Interviewer: The target is a STAS/SEC14 domain-containing protein from Methylococcaceae.

Target sequence: MALSLTIEADNLAVIHGTGELTRPEADAIKQQVIAFIQRVGRIRLLIVIEPGFRGIDHFASWEDDHDDEFIQQHLIKMAIVGELKWQESALLFFLHGLLPFSIQYFSAEQENLARAWLSSE

Starting minibinder: MTKEELVKRLNPKGLQKVVRRARKFLRDLHKAEPGLTVKQYAKRLKEYSDDILEKAYEEQEREERRNGQ

Here is the predicted structure of the unmutated complex.
Amino acid sequence: MALSLTIEADNLAVIHGTGELTRPEADAIKQQVIAFIQRVGRIRLLIVIEPGFRGIDHFASWEDDHDDEFIQQHLIKMAIVGELKWQESALLFFLHGLLPFSIQYFSAEQENLARAWLSSE
Amino acid sequence: MTKEELVKRLNPKGLQKVVRRARKFLRDLHKAEPGLTVKQYAKRLKEYSDDILEKAYEEQEREERRNGQ
């Protein structure tokens, strides 16, 4: 499985990604994120890009749907942790700077820093 | 008005427009210039982002004027 989700705190979801991210896998994770938001309200999201990650299938062809729009309106913060080679791809994929929540990218060695930043206001 | 200010002033409908237009821009760019790298796509979107945000905001203001009686 290329994606997995864990709920770690009252409003923290953690998604680990490996392999090639495909649209069906992303859709399945979105349903879990939406269910979490519906239970607790706005959430903090940690994306961990694992060493086996190879990319996003058909990246330029992705369209946001109603589920994406709902999630985007209910995030407090997003942290992304991974190798530096994925930084530009990840920030572009999540449209950094065009959405009302903060996104910050951290190197693979900085997960503890990313978690501290996510918990701050 | 800065990008940060525009993003803060947009309502949920306006933000949906921004996202859809950013995705369309990337799809259209990929069709027209399929050899660009991810870094180049990001740069092109960043350069175009003021237009996307400003147009969404102008539309929001126009709609609010029509609804304001």
């Amino acid at each position: 499985m290329a994606l997995s989700l864990t709920i770690e705190a009252d409003n923290l979801a953690v998604i680990h990604g490996t392999g090639e991210l495909t649209r069906p896998e992303a859709d399945a994770i979105k349903q879990q994120v939406i269910a979490f938001i519906q239970r607790v309200g706005r959430i903090r999201l940690l994306i961990v890009i694992e060493p086996g990650f190879r990319g996003i299938d058909h990246f330029a062809s992705w369209e946001d749907d109603h589920d994406d729009e709902f999630i985007q309106q209910h995030l407090i913060k997003m942290a992304i942790v991974g190798e530096l080679k994925w930084q530009e791809s990840a920030l572009l994929f999540f449209l950094h700077g065009l959405l009302p929540f903060s996104i910050q990218y951290f190197s693979a060695e900085q997960e503890n820093l990313a978690r501290a930043w996510l918990s701050s206001e | 008005m800065t990008k940060e200010e525009l993003v803060k002033r947009l309502n949920p409908k306006g933000l949906q427009k921004v996202v859809r237009r950013a995705r369309k821009f990337l799809r259209d760019l990929h069709k027209a210039e399929p050899g660009l790298t991810v870094k180049q796509y990001a740069k092109r979107l960043k350069e175009y982002s003021d237009d996307i945000l400003e147009k969404a905001y102008e539309e929001q203001e126009r709609e609010e004027r029509r609804n304001g009686q």

Designer: All structures and effects on binding here are computed predictions, presumably reasonable guesses, but not measurements.

Interviewer: Briefly, what does A22G/R23K in the binder do to binding?

Designer: It is predicted to impair it, so the start remains the baseline. In binder helix 2, R23 forms a salt bridge with target D64 and a hydrogen bond to the backbone of target F93, while A22 grazes target L95 and L98. The variant cannot be placed reliably, and either edit could be responsible.

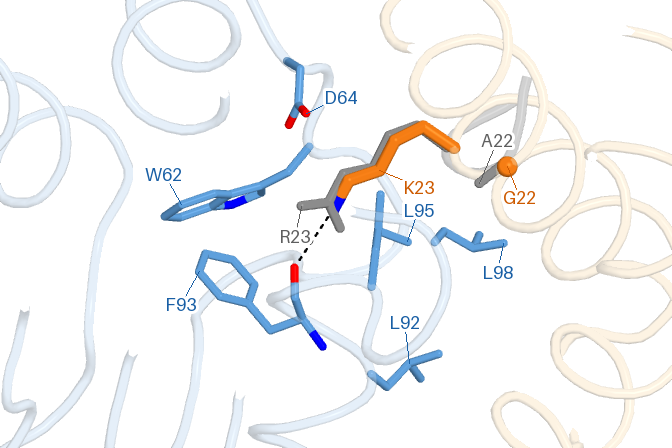
R23K and A22G near target D64, F93 and L95, with old side chains gray, new ones orange and target residues blue. Only one of the repeated predictions is pictured each time, with dashes for its possible hydrogen bonds; some don't hold up in repeat predictions, and the text doesn't count them.

Interviewer: Does Q16V/V19Y/L45M weaken or strengthen the association?

Designer: It weakens the modelled association. In the baseline, binder Q16 meets target E69, V19 meets target D64 and L95, and L45 meets target L98. With no dependable pose for the variant, the cause stays unclear.

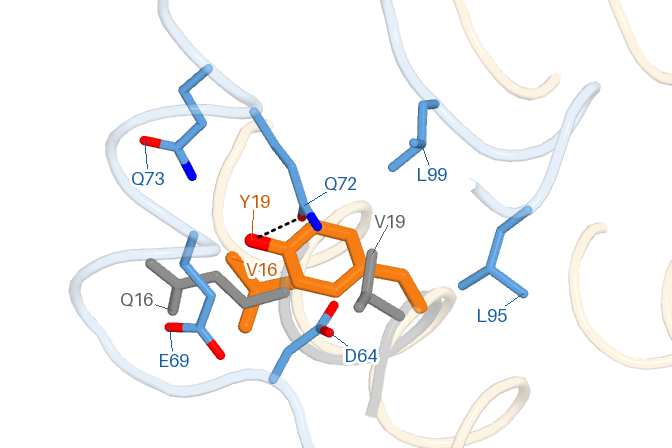
V19Y and Q16V beside target D64, E69 and L95.

Interviewer: Tell me whether V38P/A42R/L53A gains or loses affinity.

Designer: It gains a great deal of predicted affinity and becomes the baseline. All three edits lie in helix 3. Where A42 hardly reached the target, R42 lies against target L91 and L92, forms a salt bridge with E88 and hydrogen-bonds to H96. Binder P38 keeps valine's contacts, A53 lets go of target L98, and binder K39 and Y41 join the interface. Arginine plausibly contributes, but this variant doesn't isolate it.

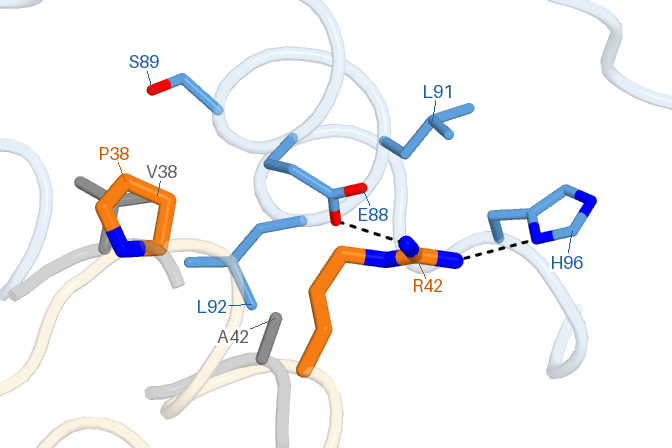
A42R and V38P with target E88, S89, L91, L92 and H96.

Interviewer: Does A22V retain less affinity than this baseline?

Designer: Yes, far less, by prediction. Alanine rests on target L95, and valine reaches target L98 too, so the contacts don't explain the loss. Valine branches close to the backbone, which may suit helix 2 poorly.

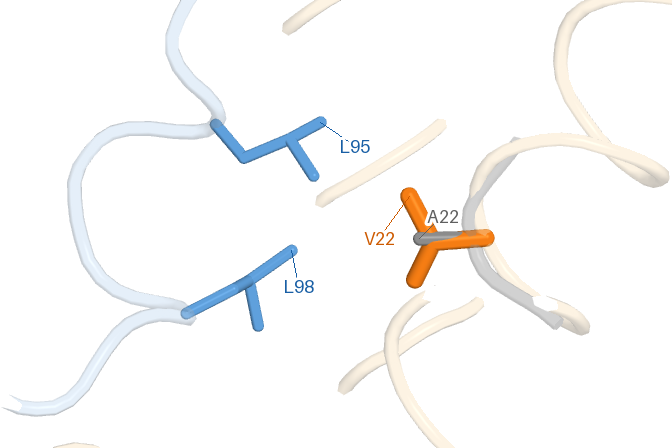
A22V beside target L95 and L98.

Interviewer: Does A22G alone help or hurt?

Designer: It hurts predicted binding badly. Glycine loses target L95, and binder V7, V19 and P38 also shed contacts. Since glycine and valine both favor helices less than alanine does, helix stability may matter here.

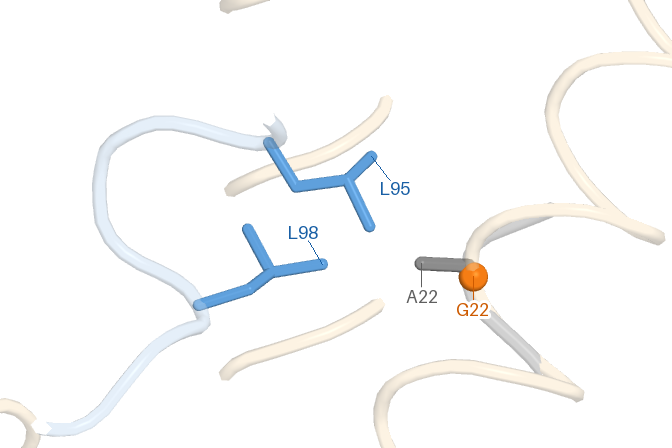
A22G beside target L95 and L98.

Interviewer: Briefly, R23H and binding?

Designer: It severely impairs modelled binding, leaving no trustworthy pose. Histidine is shorter than arginine and mostly uncharged, so it probably cannot both pair with target D64 and reach the backbone of target F93.

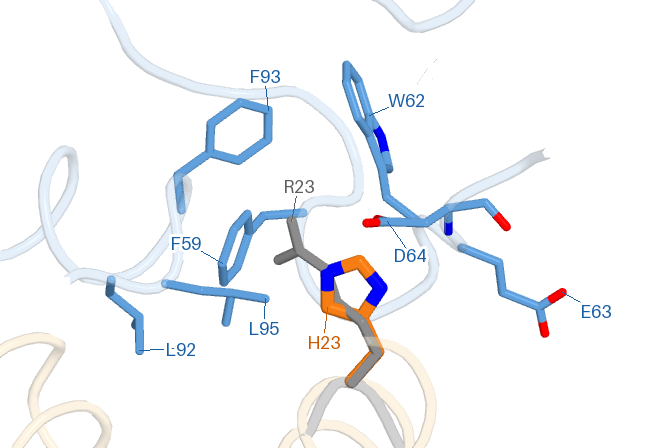
R23H, laid onto the baseline's pose, near target D64, F93 and L95.

Interviewer: Does L15T/K39R weaken or strengthen the association?

Designer: It weakens it in the prediction, and the binder sits differently. Position 15, in helix 2, loses target P100. Position 39, in helix 3, leaves target E88 for a salt bridge with target E69 and a hydrogen bond to the backbone of target D64. New bonds in another pose need not mean a better fit.

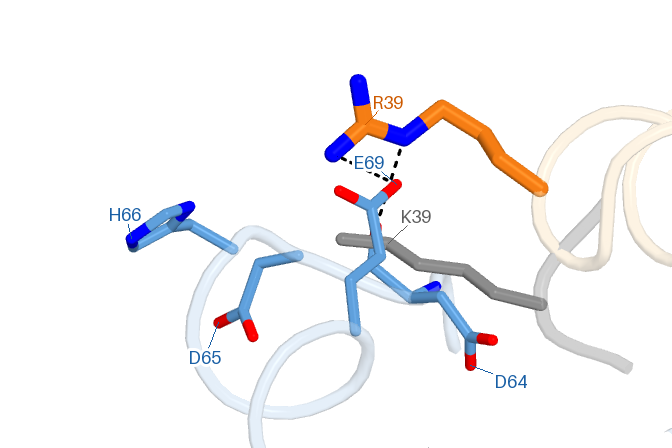
K39R near target D64 and E69, with the old binder laid onto the new pose.

Interviewer: Tell me whether L15V/V18W/R27K gains or loses affinity.

Designer: It loses much of its predicted affinity. In the baseline, these helix 2 residues touch target P100, L98 and E63 respectively, the last through a salt bridge. Tryptophan might crowd the interface, but the variant's placement is too uncertain to single out an edit.

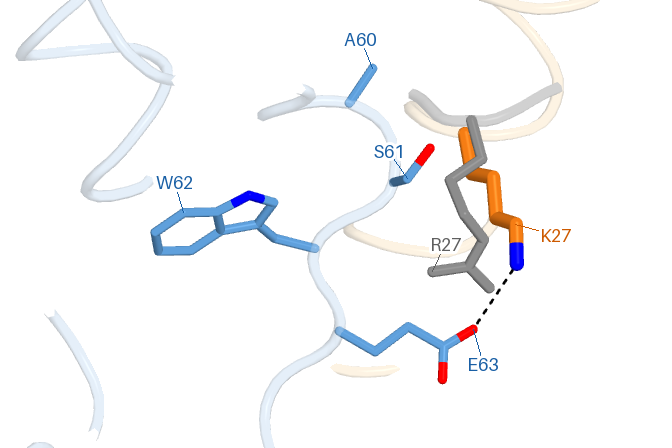
R27K near target A60 and E63.

Interviewer: Does A53L/E61L retain less affinity than the baseline?

Designer: No, it is predicted to hold more, and both helix 3 edits carry forward. The restored leucine at 53 again meets target L98, a natural hydrophobic pairing. Binder position 61 has no lasting target contact before or after, so any contribution from it is presumably indirect.

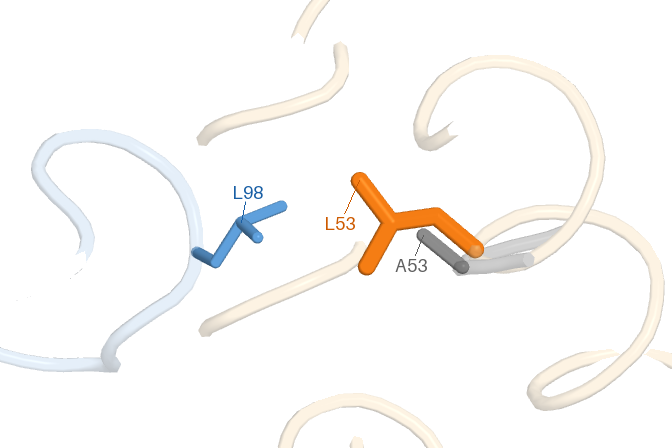
A53L beside target L98.

Interviewer: Does P12D/L45K help or hurt?

Designer: It hurts greatly in the prediction, and no reliable pose emerges. In the baseline, binder P12 touches target Q73 and binder L45 touches target L98. A charge against that leucine could be costly, as could replacing the proline in helix 2.

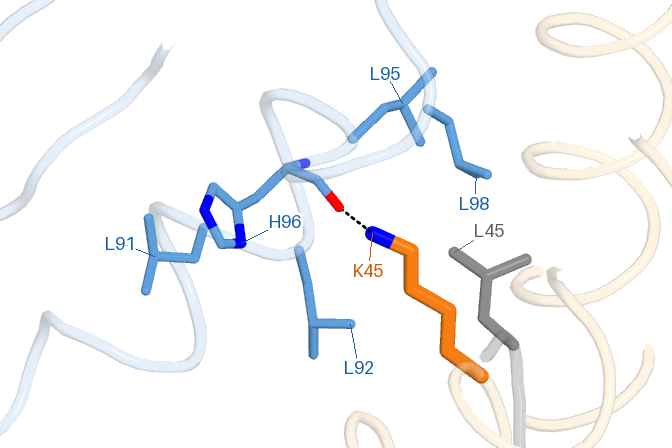
L45K among target L91, L92, L95 and L98.

Interviewer: Briefly, V7R/P38H/R42F and binding?

Designer: It sharply impairs computed binding. R7, in binder helix 1, hydrogen-bonds to the target backbone at G97 and L99, and binder H38 to target S89. Binder F42 still lies against target L91 and L92 but loses the salt bridge to E88 and the hydrogen bond to H96. The new bonds apparently don't compensate, though the three effects can't be separated.

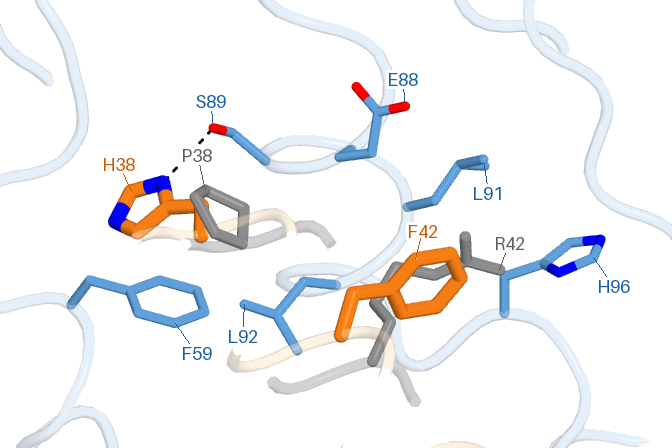
R42F and P38H with target E88, S89, L91, L92 and H96.

Interviewer: Does H30L/S49I weaken or strengthen the association?

Designer: It is expected to weaken it greatly. Binder L30 adds target F59 to its contact with A60, and binder I49 settles against target L98, which serine only brushed. However, binder V7, P12 and V19 lose target L99, Q73 and D64 respectively. The added hydrophobic packing may come at the expense of the fit elsewhere.

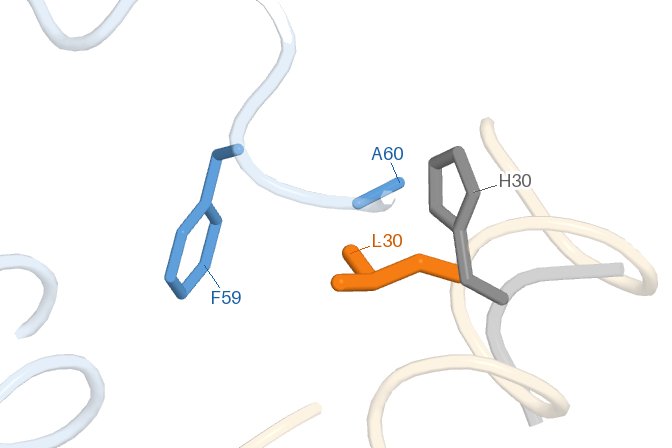
H30L beside target F59 and A60.

Interviewer: Tell me whether L15T alone gains or loses affinity.

Designer: It gains predicted affinity and joins the baseline. Leucine lay against target L99 and P100, which threonine only skims, while binder V18 now meets target L98. The smaller side chain may let helix 2 settle better. That casts suspicion on K39R in the earlier pair, although the baseline has changed since.

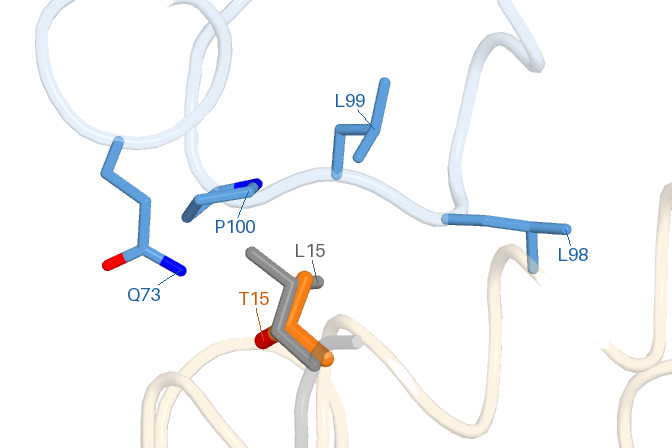
L15T near target Q73, L98, L99 and P100.

Interviewer: Does R42E retain less affinity than that baseline?

Designer: Yes, far less in the prediction. Glutamate loses the bonds to target E88 and H96 and scarcely reaches target L91 and L92. Its negative charge is probably repelled by E88.

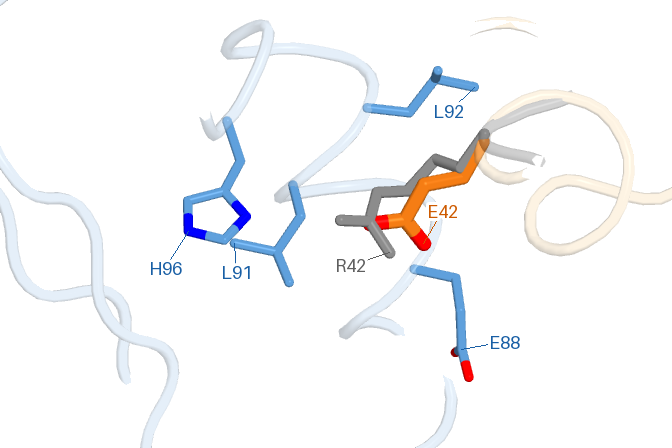
R42E with target E88, L91, L92 and H96.

Interviewer: Does V19M/L45H/L53V help or hurt?

Designer: It hurts modelled binding a lot. Binder M19 extends to target E69, Q72 and L99, but H45 trades target L98 for L92, and V53 nearly loses L98. Binder P38 and K39 also lose their contacts, suggesting that helix 3 is less well seated.

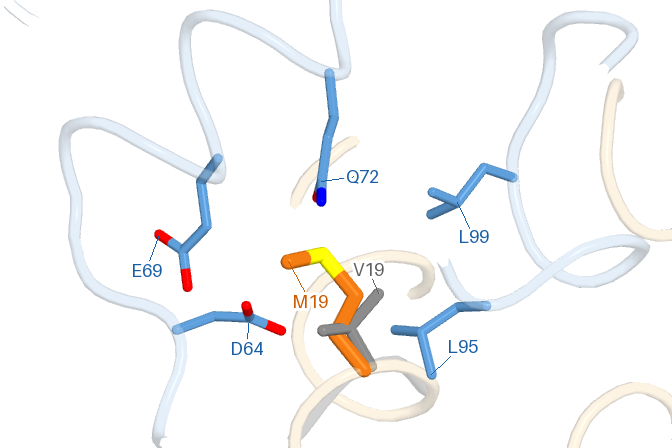
V19M among target D64, E69, Q72, L95 and L99.

Interviewer: Briefly, R27V and binding?

Designer: Essentially no effect is predicted, so the baseline keeps R27. Arginine rests on target E63, without the salt bridge seen earlier, whereas valine just grazes target A60. That E63 contact seems dispensable.

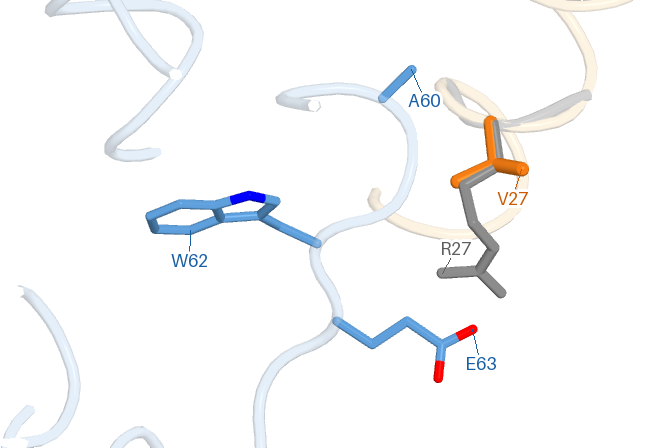
R27V near target A60, W62 and E63.

Interviewer: Does R42Q weaken or strengthen the association?

Designer: It weakens the predicted association. Glutamine keeps target L91 but gives up E88, L92 and H96. The loss is milder than with glutamate, consistent with a site that prefers positive to neutral, and neutral to negative.

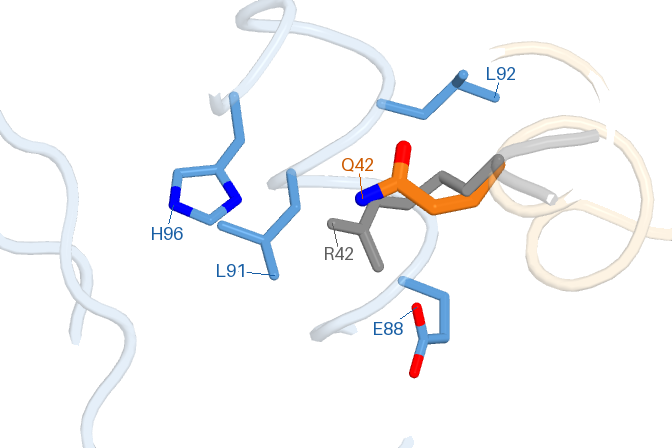
R42Q with target E88, L91, L92 and H96.

Interviewer: Tell me whether A22M/K39E/Y41A gains or loses affinity.

Designer: It loses predicted affinity. Binder M22 packs against target L95 and L98, but E39 puts a like charge beside target E88, and A41 hardly reaches target L92, where tyrosine rested. Binder R42 also loses its hydrogen bond, and V18 and L53 lose target L98. No single edit can be blamed.

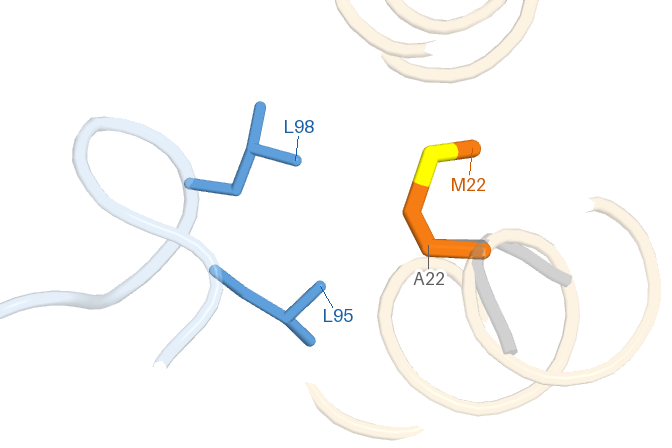
A22M beside target L95 and L98.

Interviewer: Which design is best overall?

Designer: The one carrying L15T/V38P/A42R/E61L, with leucine back at 53. It is predicted to bind far better than the start, with a confidently modelled interface.

Its sequence: MTKEELVKRLNPKGTQKVVRRARKFLRDLHKAEPGLTPKQYRKRLKEYSDDILEKAYEEQLREERRNGQ

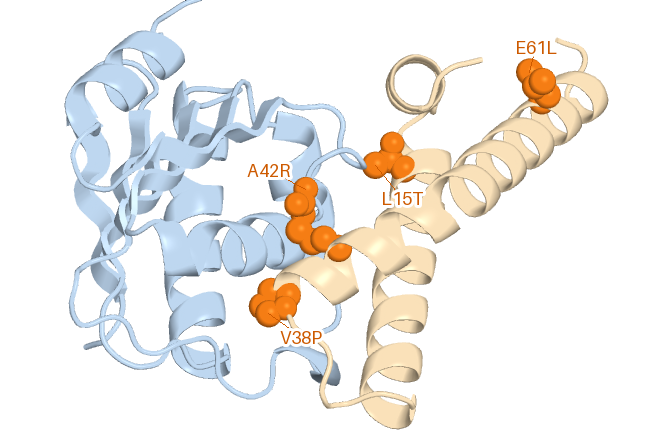
The final complex, with the target pale blue, the binder pale orange and side chains that differ from the start as orange spheres.

Interviewer: What does this target want from a binder?

Designer: The predictions favor two arginines, each combining a salt bridge, a hydrogen bond and packing against leucine. Binder R23 engages target D64, the F93 backbone and L95, while binder R42 engages target E88, H96, L91 and L92.

They also favor hydrophobic cover for the target's leucine-rich stretch: binder V7, V18, L45 and L53 around target L98, binder V19 on target L95, and binder L26 and Y41 on target L92. Elsewhere in the binder, alanine suits position 22, threonine does better than leucine at 15, and 27 tolerates valine.

They argue against histidine at 23, glycine or valine at 22, and removing or especially reversing the charge at 42. Polar replacements at 45 look risky too, though that evidence comes only from combined edits. Extra contacts are no guarantee of better predicted binding, particularly when established ones are lost along the way.